The site on this target is a greasy patch fenced by positive charge. Phenylalanine, leucine, valine and alanine side chains on its helices offer a binder nonpolar surface, while several arginines stand around them, joined by a tryptophan on a neighboring strand. A good binder has to bury the greasy part with side chains that fit, and meet the arginines with groups that can hydrogen-bond or carry negative charge. The target is a nucleotidyltransferase domain-containing protein from Bordetella bronchiseptica, and the binder is a nanobody. Everything here, structures and binding effects alike, was computed; nothing was measured.

Target sequence: MRHLDRVIEWLLVALDLADVTGVWLYGSYVRGAPDARDVDVMVRFKDGRADHAVKLRRRIEAEFEREFALPLHAIFLSEKEFREEATRVFVVLREAQRIK

Starting nanobody sequence: QVQLVESGGGLVQAGDSLRLSCAASGLTSSIDIMGWFRQAPGREREFVASIVWSTGKTYGTDSVKGRFAISRDNAKNTMYLQMNSLKPEDTAVYYCAAFVLDSSGNPSIYWGQGTQVTVSS

Predicted complex (target, then binder):
Amino acid sequence: MRHLDRVIEWLLVALDLADVTGVWLYGSYVRGAPDARDVDVMVRFKDGRADHAVKLRRRIEAEFEREFALPLHAIFLSEKEFREEATRVFVVLREAQRIK
Amino acid sequence: QVQLVESGGGLVQAGDSLRLSCAASGLTSSIDIMGWFRQAPGREREFVASIVWSTGKTYGTDSVKGRFAISRDNAKNTMYLQMNSLKPEDTAVYYCAAFVLDSSGNPSIYWGQGTQVTVSS
Repeated sequence: MRHLDRVIEWLLVALDLADVTGVWLYGSYVRGAPDARDVDVMVRFKDGRADHAVKLRRRIEAEFEREFALPLHAIFLSEKEFREEATRVFVVLREAQRIK
Repeated sequence: QVQLVESGGGLVQAGDSLRLSCAASGLTSSIDIMGWFRQAPGREREFVASIVWSTGKTYGTDSVKGRFAISRDNAKNTMYLQMNSLKPEDTAVYYCAAFVLDSSGNPSIYWGQGTQVTVSS
């Protein structure tokens, strides 16, 4: 619980950008699995911003691991991809928590 | 508010068939995808099958391939899961789920209460 709150706060600061239109935590860490040793996040970003999204993803994955000593596995989808990949979004985010 | 009601579960013998139904009500926007998940005791809820509501395109997990078939009836806002050649390993609570994207592209997932399927050997 304390670790999850720190993770959420950090992610909210790191992803507080106008290009980021949604952030969801999912996977075993959010479900509280005792052997979860990574954090999974899905990030939706504005169409036409792929270059910025790639740089942001690489930066936050590196910085997160330095801060928490846990890997961050981030999936970035544009708003168009989010709609076009709706089946994938449905399956992946079945018990996700939206934080932004 | 969207409400999902499952029916059709029960106790059957290995090799039998069952048909699950999920009726959706309270729709204020179009459902994008409906699907079935299942959860056995002591295990995580797992994806079984889904159907894209507008096109009828289906997906299914490998463990049920060739045995389960998902379908829909648009007029009744009802999804079905035809389960054939049931095995004891299929024993679980089966949950209906609906996936809705709003006009801003924000996903919501709605869940039914679940229906028990028990397959005895």

Residues are numbered sequentially along each chain, so the nanobody numbers do not follow an antibody scheme.

In the starting model, the nanobody's I33 (CDR1) lay against the target's A86, T87 and F90. From CDR3, F99 covered the target's A86, V89 and F90, L101 met F82 and R83, and P107 sat on W24 and F82. N106 hydrogen-bonded to the target's R44 and R98, and the backbone of G105 also hydrogen-bonded to R44. Framework residues F37 and W111 reached the target's R94. Each mutant below was built on the best design so far and compared with it.

## Mutant 1: S104P + P107N

This mutant put proline at 104 and asparagine at 107, both in CDR3. Its computed binding was essentially unchanged, and the starting design was kept. S104 had made only marginal contact with the target's R44, and P104 made none. N107 lost P107's contacts with the target's W24 and F82. The modelled pose moved, however: F99 gained the target's L93, and S108 formed a hydrogen bond to W24. These new contacts may have offset the losses.

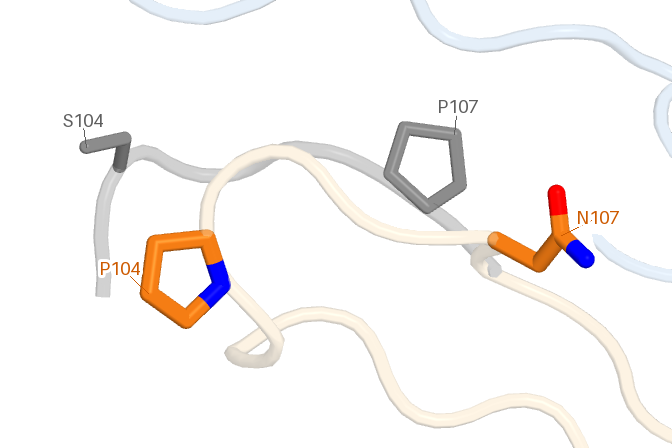
S104P and P107N, with the old side chains in gray and the new ones in orange, the old binder laid onto the new pose; no target residue (blue elsewhere) is close enough to be drawn. Only one of the repeated predictions is pictured each time, with dashes for its possible hydrogen bonds; the text follows the consensus of the predictions, so the two can differ.

## Mutant 2: S104N + P107Q

Here the same two CDR3 positions became asparagine and glutamine. The pair underperformed the best design so far in silico, by a plain margin, and was dropped. P107 had rested on the target's W24 and F82; the mutant's placement was too uncertain to say what replaced that. A likely factor is that polar glutamine suits this greasy spot less well than proline, but the two swaps were not separated.

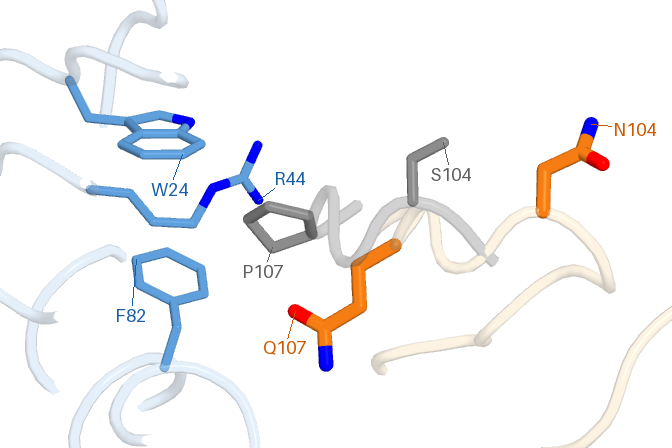
S104N and P107Q, laid onto the earlier design's pose, near the target's W24, R44 and F82.

## Mutant 3: I33V

This swap trimmed the CDR1 side chain at 33 from isoleucine to valine. Predicted affinity rose plainly, and I33V was carried forward. I33 had touched the target's A86, T87 and F90; V33 kept A86 and F90 but lost T87. The contact list alone would not have forecast a gain. One inference is that a slightly smaller nonpolar side chain fits better against A86 and F90.

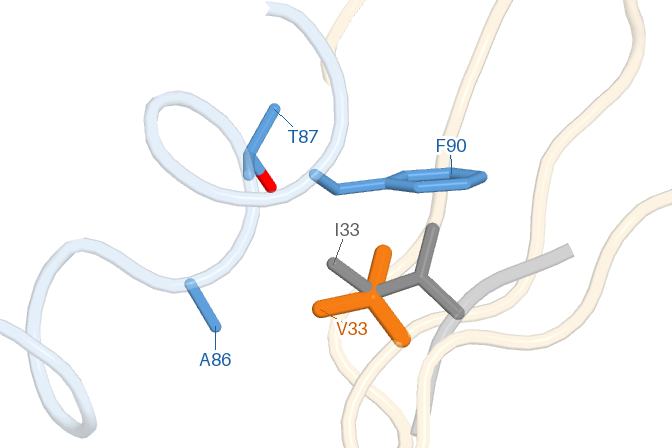
I33V beside the target's A86, T87 and F90.

## Mutant 4: S50Y + N106P

S50, in CDR2, became tyrosine, and N106, in CDR3, became proline. The predicted effect was strongly negative, so the best design so far, with V33, stayed in place. S50 had only grazed the target's T87, whereas N106 held a hydrogen bond to R98. Proline's side chain cannot make such a bond, which probably hurt. The much larger tyrosine may have contributed as well, and with no reliable pose the two cannot be told apart.

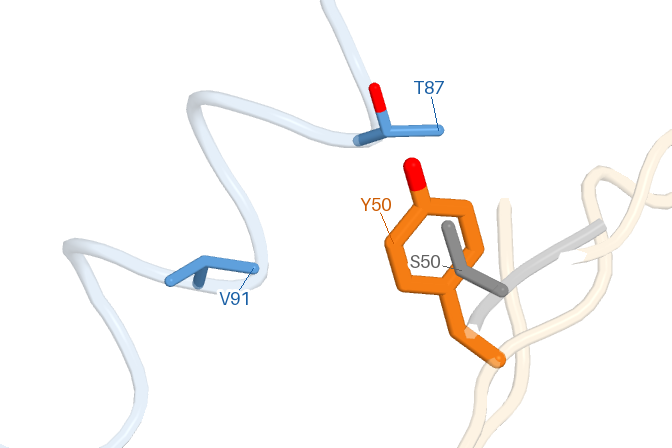
S50Y near the target's T87 and V91.

## Mutant 5: S104E

This single swap put a negative charge at 104 in CDR3. Computed binding held level, and S104 was retained. The serine had no lasting contact with the target in the best design so far, and E104 came only marginally close to R83. Opposite charges attract, but a contact this slight probably adds little.

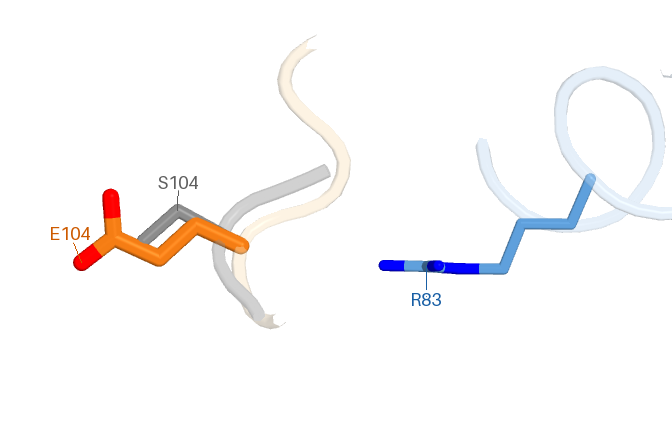
S104E near the target's R83.

## Mutant 6: L101G + P107Q

Two nonpolar CDR3 residues were replaced, leucine by glycine and proline by glutamine. The double swap was computed to be highly unfavorable and went no further. L101 had covered the target's F82 and R83, while P107 had covered W24 and F82. Glycine has no side chain to fill L101's place, and glutamine is polar, so lost nonpolar contact around F82 is the likely reason. The share owed to each swap is unknown, and the new pose was not dependable.

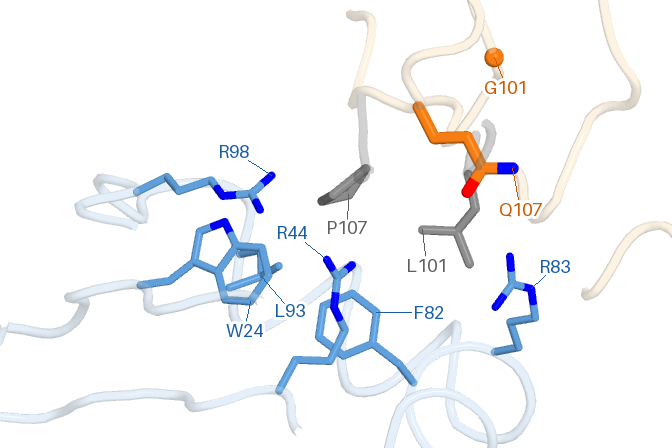
L101G and P107Q, laid onto the earlier design's pose, near the target's W24, R44, F82, R83, L93 and R98.

## Mutant 7: V33L + N106Y

V33 was changed to leucine in CDR1, and N106 to tyrosine in CDR3. Predicted affinity fell sharply, and both original residues were kept. V33 had sat on the target's A86 and F90, and N106 had hydrogen-bonded to R98. Both replacements are larger, so crowding is a reasonable suspicion. The model gave no trustworthy placement for either, which leaves open which one did the damage.

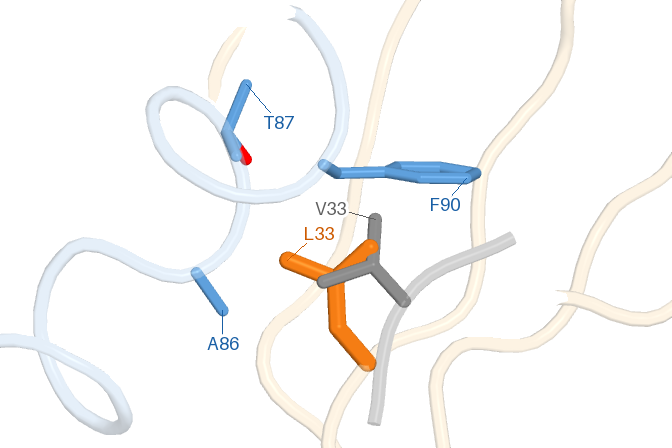
V33L near the target's A86, T87 and F90.

## Mutant 8: N106R + P107Q

These neighboring CDR3 swaps introduced an arginine at 106 and a glutamine at 107. The mutant trailed the best design so far by a wide computed margin and was set aside. N106 had bonded to the target's R98, and P107 had lain on W24 and F82. An arginine at 106 would bring positive charge toward an arginine, so repulsion probably contributed. The change at 107 came along with it, however, and the modelled pose was not reliable enough to apportion blame.

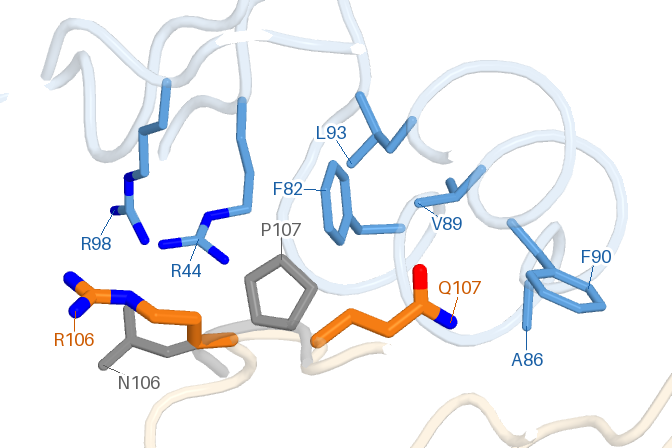
N106R and P107Q, laid onto the earlier design's pose, near the target's R44, F82, A86, V89, F90, L93 and R98.

## Mutant 9: G35P

This swap placed proline at 35, at the end of CDR1. Alone in this background it was computed to be severely unfavorable, and G35 stayed. The glycine had only a light contact with the target's F90. Proline is bulkier and far more rigid, so it may have strained the loop, but without a settled pose the contacts cannot confirm that.

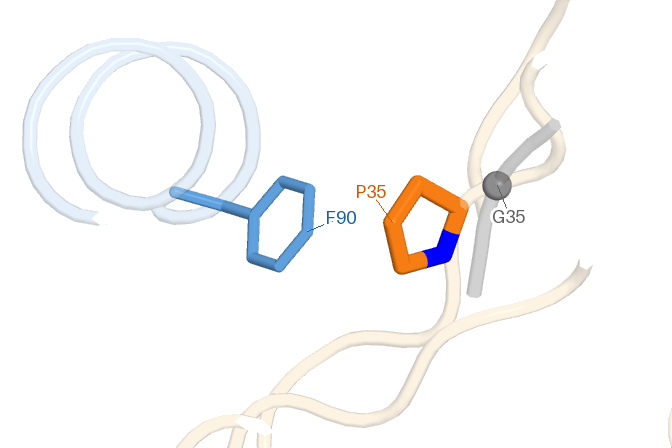
G35P near the target's F90.

## Mutant 10: D32T

Here an acidic CDR1 residue became threonine. Computed binding did not move appreciably, and the swap was not carried forward. D32 had no stable contact with the target, and T32 only skimmed A86. P107, itself unchanged, picked up a contact with the target's L93. Neither difference was enough to shift the prediction.

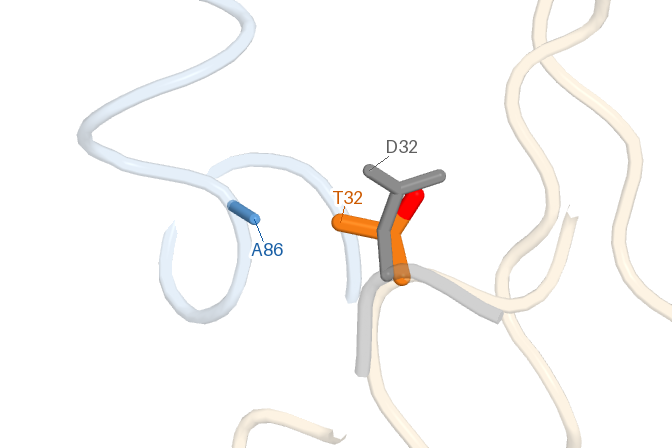
D32T near the target's A86.

## Mutant 11: D32T + F99L

The threonine at 32 returned, this time with F99 in CDR3 changed to leucine. The pair plainly outperformed the best design so far in silico, and both swaps were carried forward. Since D32T alone had made no difference, the gain appears to depend on F99L, at least alongside T32.

L99 kept the target's V89 and F90 but gave up A86. S50 gained a hydrogen bond to T87, and P107 gained L93, while L101 lost F82 and R83. Leucine is smaller than phenylalanine and may fit this patch better, though such mixed contact changes do not prove it.

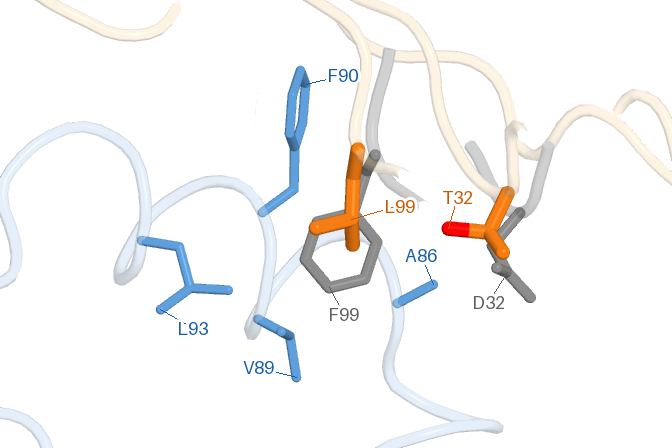
D32T and F99L near the target's A86, V89, F90 and L93.

## Mutant 12: A98T + S103T

Two CDR3 residues became threonine. The predicted effect was neutral, so A98 and S103 were retained. Residue 98 brushed the target's F90 before and after the swap, and residue 103 had no lasting contact in either form. L101 regained R83, but that did not lift the computed ranking. Both positions seem to lie at the margin of the interface.

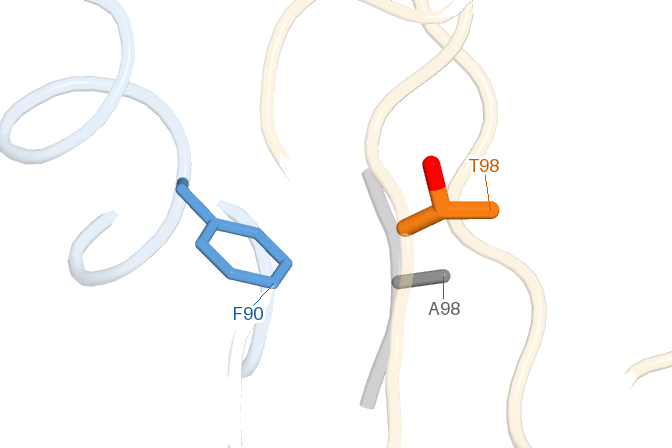
A98T near the target's F90.

## Mutant 13: G35P + N106D

Proline was tried again at 35, now in the background with T32 and L99 and together with aspartate at 106. Computed binding went up by a large margin, and both swaps were carried forward. N106's hydrogen bond to the target's R98 became a salt bridge from D106, a natural match of opposite charges. P35 now lay firmly against F90.

Elsewhere, V33 regained T87, V52 reached E84, and L99 added L93. In exchange, E44's salt bridge with R31 and F47's contact with V91 disappeared, as did S50's packing against F90. G35P had failed alone in an earlier background, so its success here depended on its company. Whether N106D or the changed background made the difference was not tested.

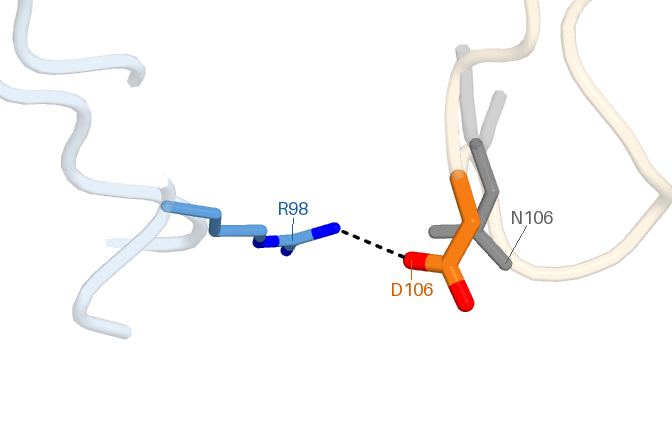
N106D near the target's R98.

## Mutant 14: Y59F + L101A

Y59 in CDR2 lost its hydroxyl, and L101 in CDR3 was cut back to alanine. Predicted affinity fell plainly, and the best design so far was left unchanged. F59 made a fuller contact with the target's T87 than Y59 had, but A101 lost L101's hold on F82 and R83. The shorter side chain at 101 is the more likely cause, although the swaps were never separated.

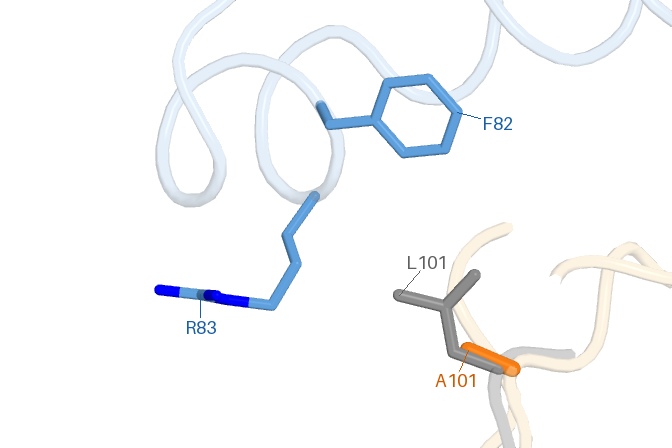
L101A near the target's F82 and R83.

## Mutant 15: L101F + P107K

L101 became phenylalanine and P107 became lysine, both in CDR3. The combination was computed to be strongly unfavorable and was rejected. L101 had covered the target's F82 and R83, and P107 had touched W24, F82 and L93. Lysine puts a charge where the contacts were nonpolar, which is one plausible reason. The pose was too uncertain to judge what phenylalanine did.

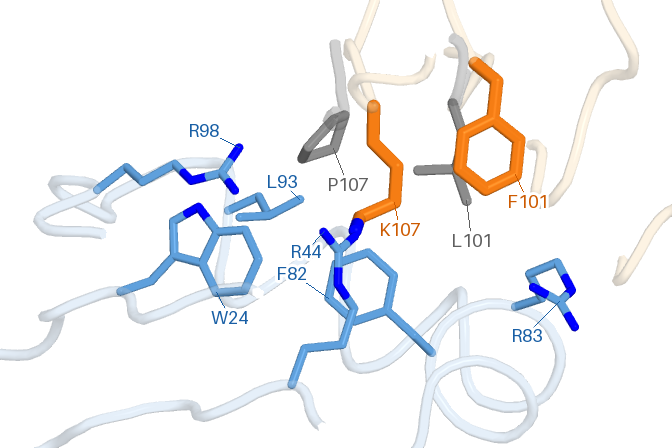
L101F and P107K, laid onto the earlier design's pose, near the target's W24, R44, F82, R83, L93 and R98.

## Mutant 16: T55D

This CDR2 swap exchanged a neutral threonine for aspartate. It matched the best design so far in computed binding, and T55 was kept. T55 had rested against the target's E84; D55 lost that contact, as might be expected when two negative charges face each other. The unchanged prediction suggests that this contact carried little weight.

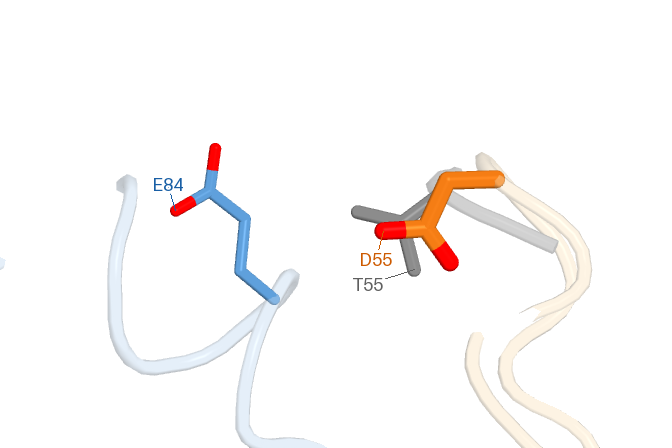
T55D near the target's E84.

## Mutant 17: P107K

Lysine was placed at 107 by itself. The predicted effect was again heavily negative, and P107 remained. This showed that P107K was damaging without any change at 101, though it did not clear L101F. The proline's contacts with the target's W24, F82 and L93 were nonpolar, and a charged side chain probably suits them poorly. No dependable pose was available to show where the lysine went.

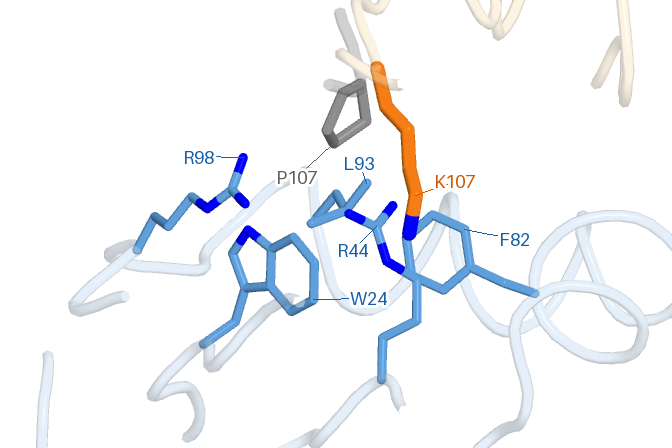
P107K, laid onto the earlier design's pose, near the target's W24, R44, F82, L93 and R98.

## The design that came out ahead

The overall best was the design from mutant 13, which carried I33V, D32T, G35P, F99L and N106D. It was computed to bind far better than the starting nanobody, and its modelled interface was confident.

Final nanobody sequence: QVQLVESGGGLVQAGDSLRLSCAASGLTSSITVMPWFRQAPGREREFVASIVWSTGKTYGTDSVKGRFAISRDNAKNTMYLQMNSLKPEDTAVYYCAALVLDSSGDPSIYWGQGTQVTVSS

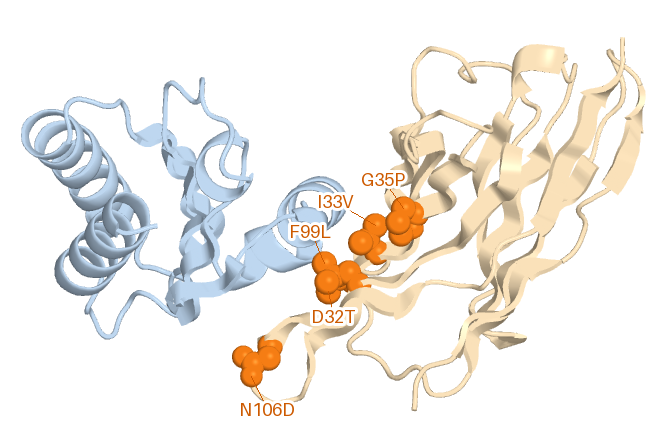
The whole final complex, with the target in pale blue, the binder in pale orange, and the side chains that differ from the start as orange spheres.

## What this target wants from a binder

The predictions favor a compact nonpolar core over the target's A86, T87, V89, F90 and L93. At 33, valine outranked isoleucine, while leucine was tried only in a losing pair. At 99, leucine was favored over phenylalanine, with T32 present. Framework residues F37 and W111, along with I109, also covered F90 and R94 in the final model, but none of them was varied.

Around the target's W24 and F82, the predictions favor keeping L101 and P107. Every replacement at 101 lost ground, though always with a partner swap. At 107, lysine failed even alone, and glutamine appeared only in losing pairs. Asparagine broke even alongside S104P in a shifted pose, so proline looks preferred rather than indispensable.

At 106, facing the target's R98, a side chain that can accept its positive charge looks best. Aspartate was part of the largest gain, while proline, tyrosine and arginine all sat in heavily losing pairs. G105's backbone bond to R44 is worth preserving too. P35 is favored only in the final background, since it failed in an earlier one.

Positions 32, 55, 98, 103 and 104 seem more forgiving, and offer less to gain. What the predictions advise against is positive charge at 107 and probably at 106, shortened side chains at 101, and extra bulk at 33. The last three rest on paired swaps, so testing them singly would be the most useful next step.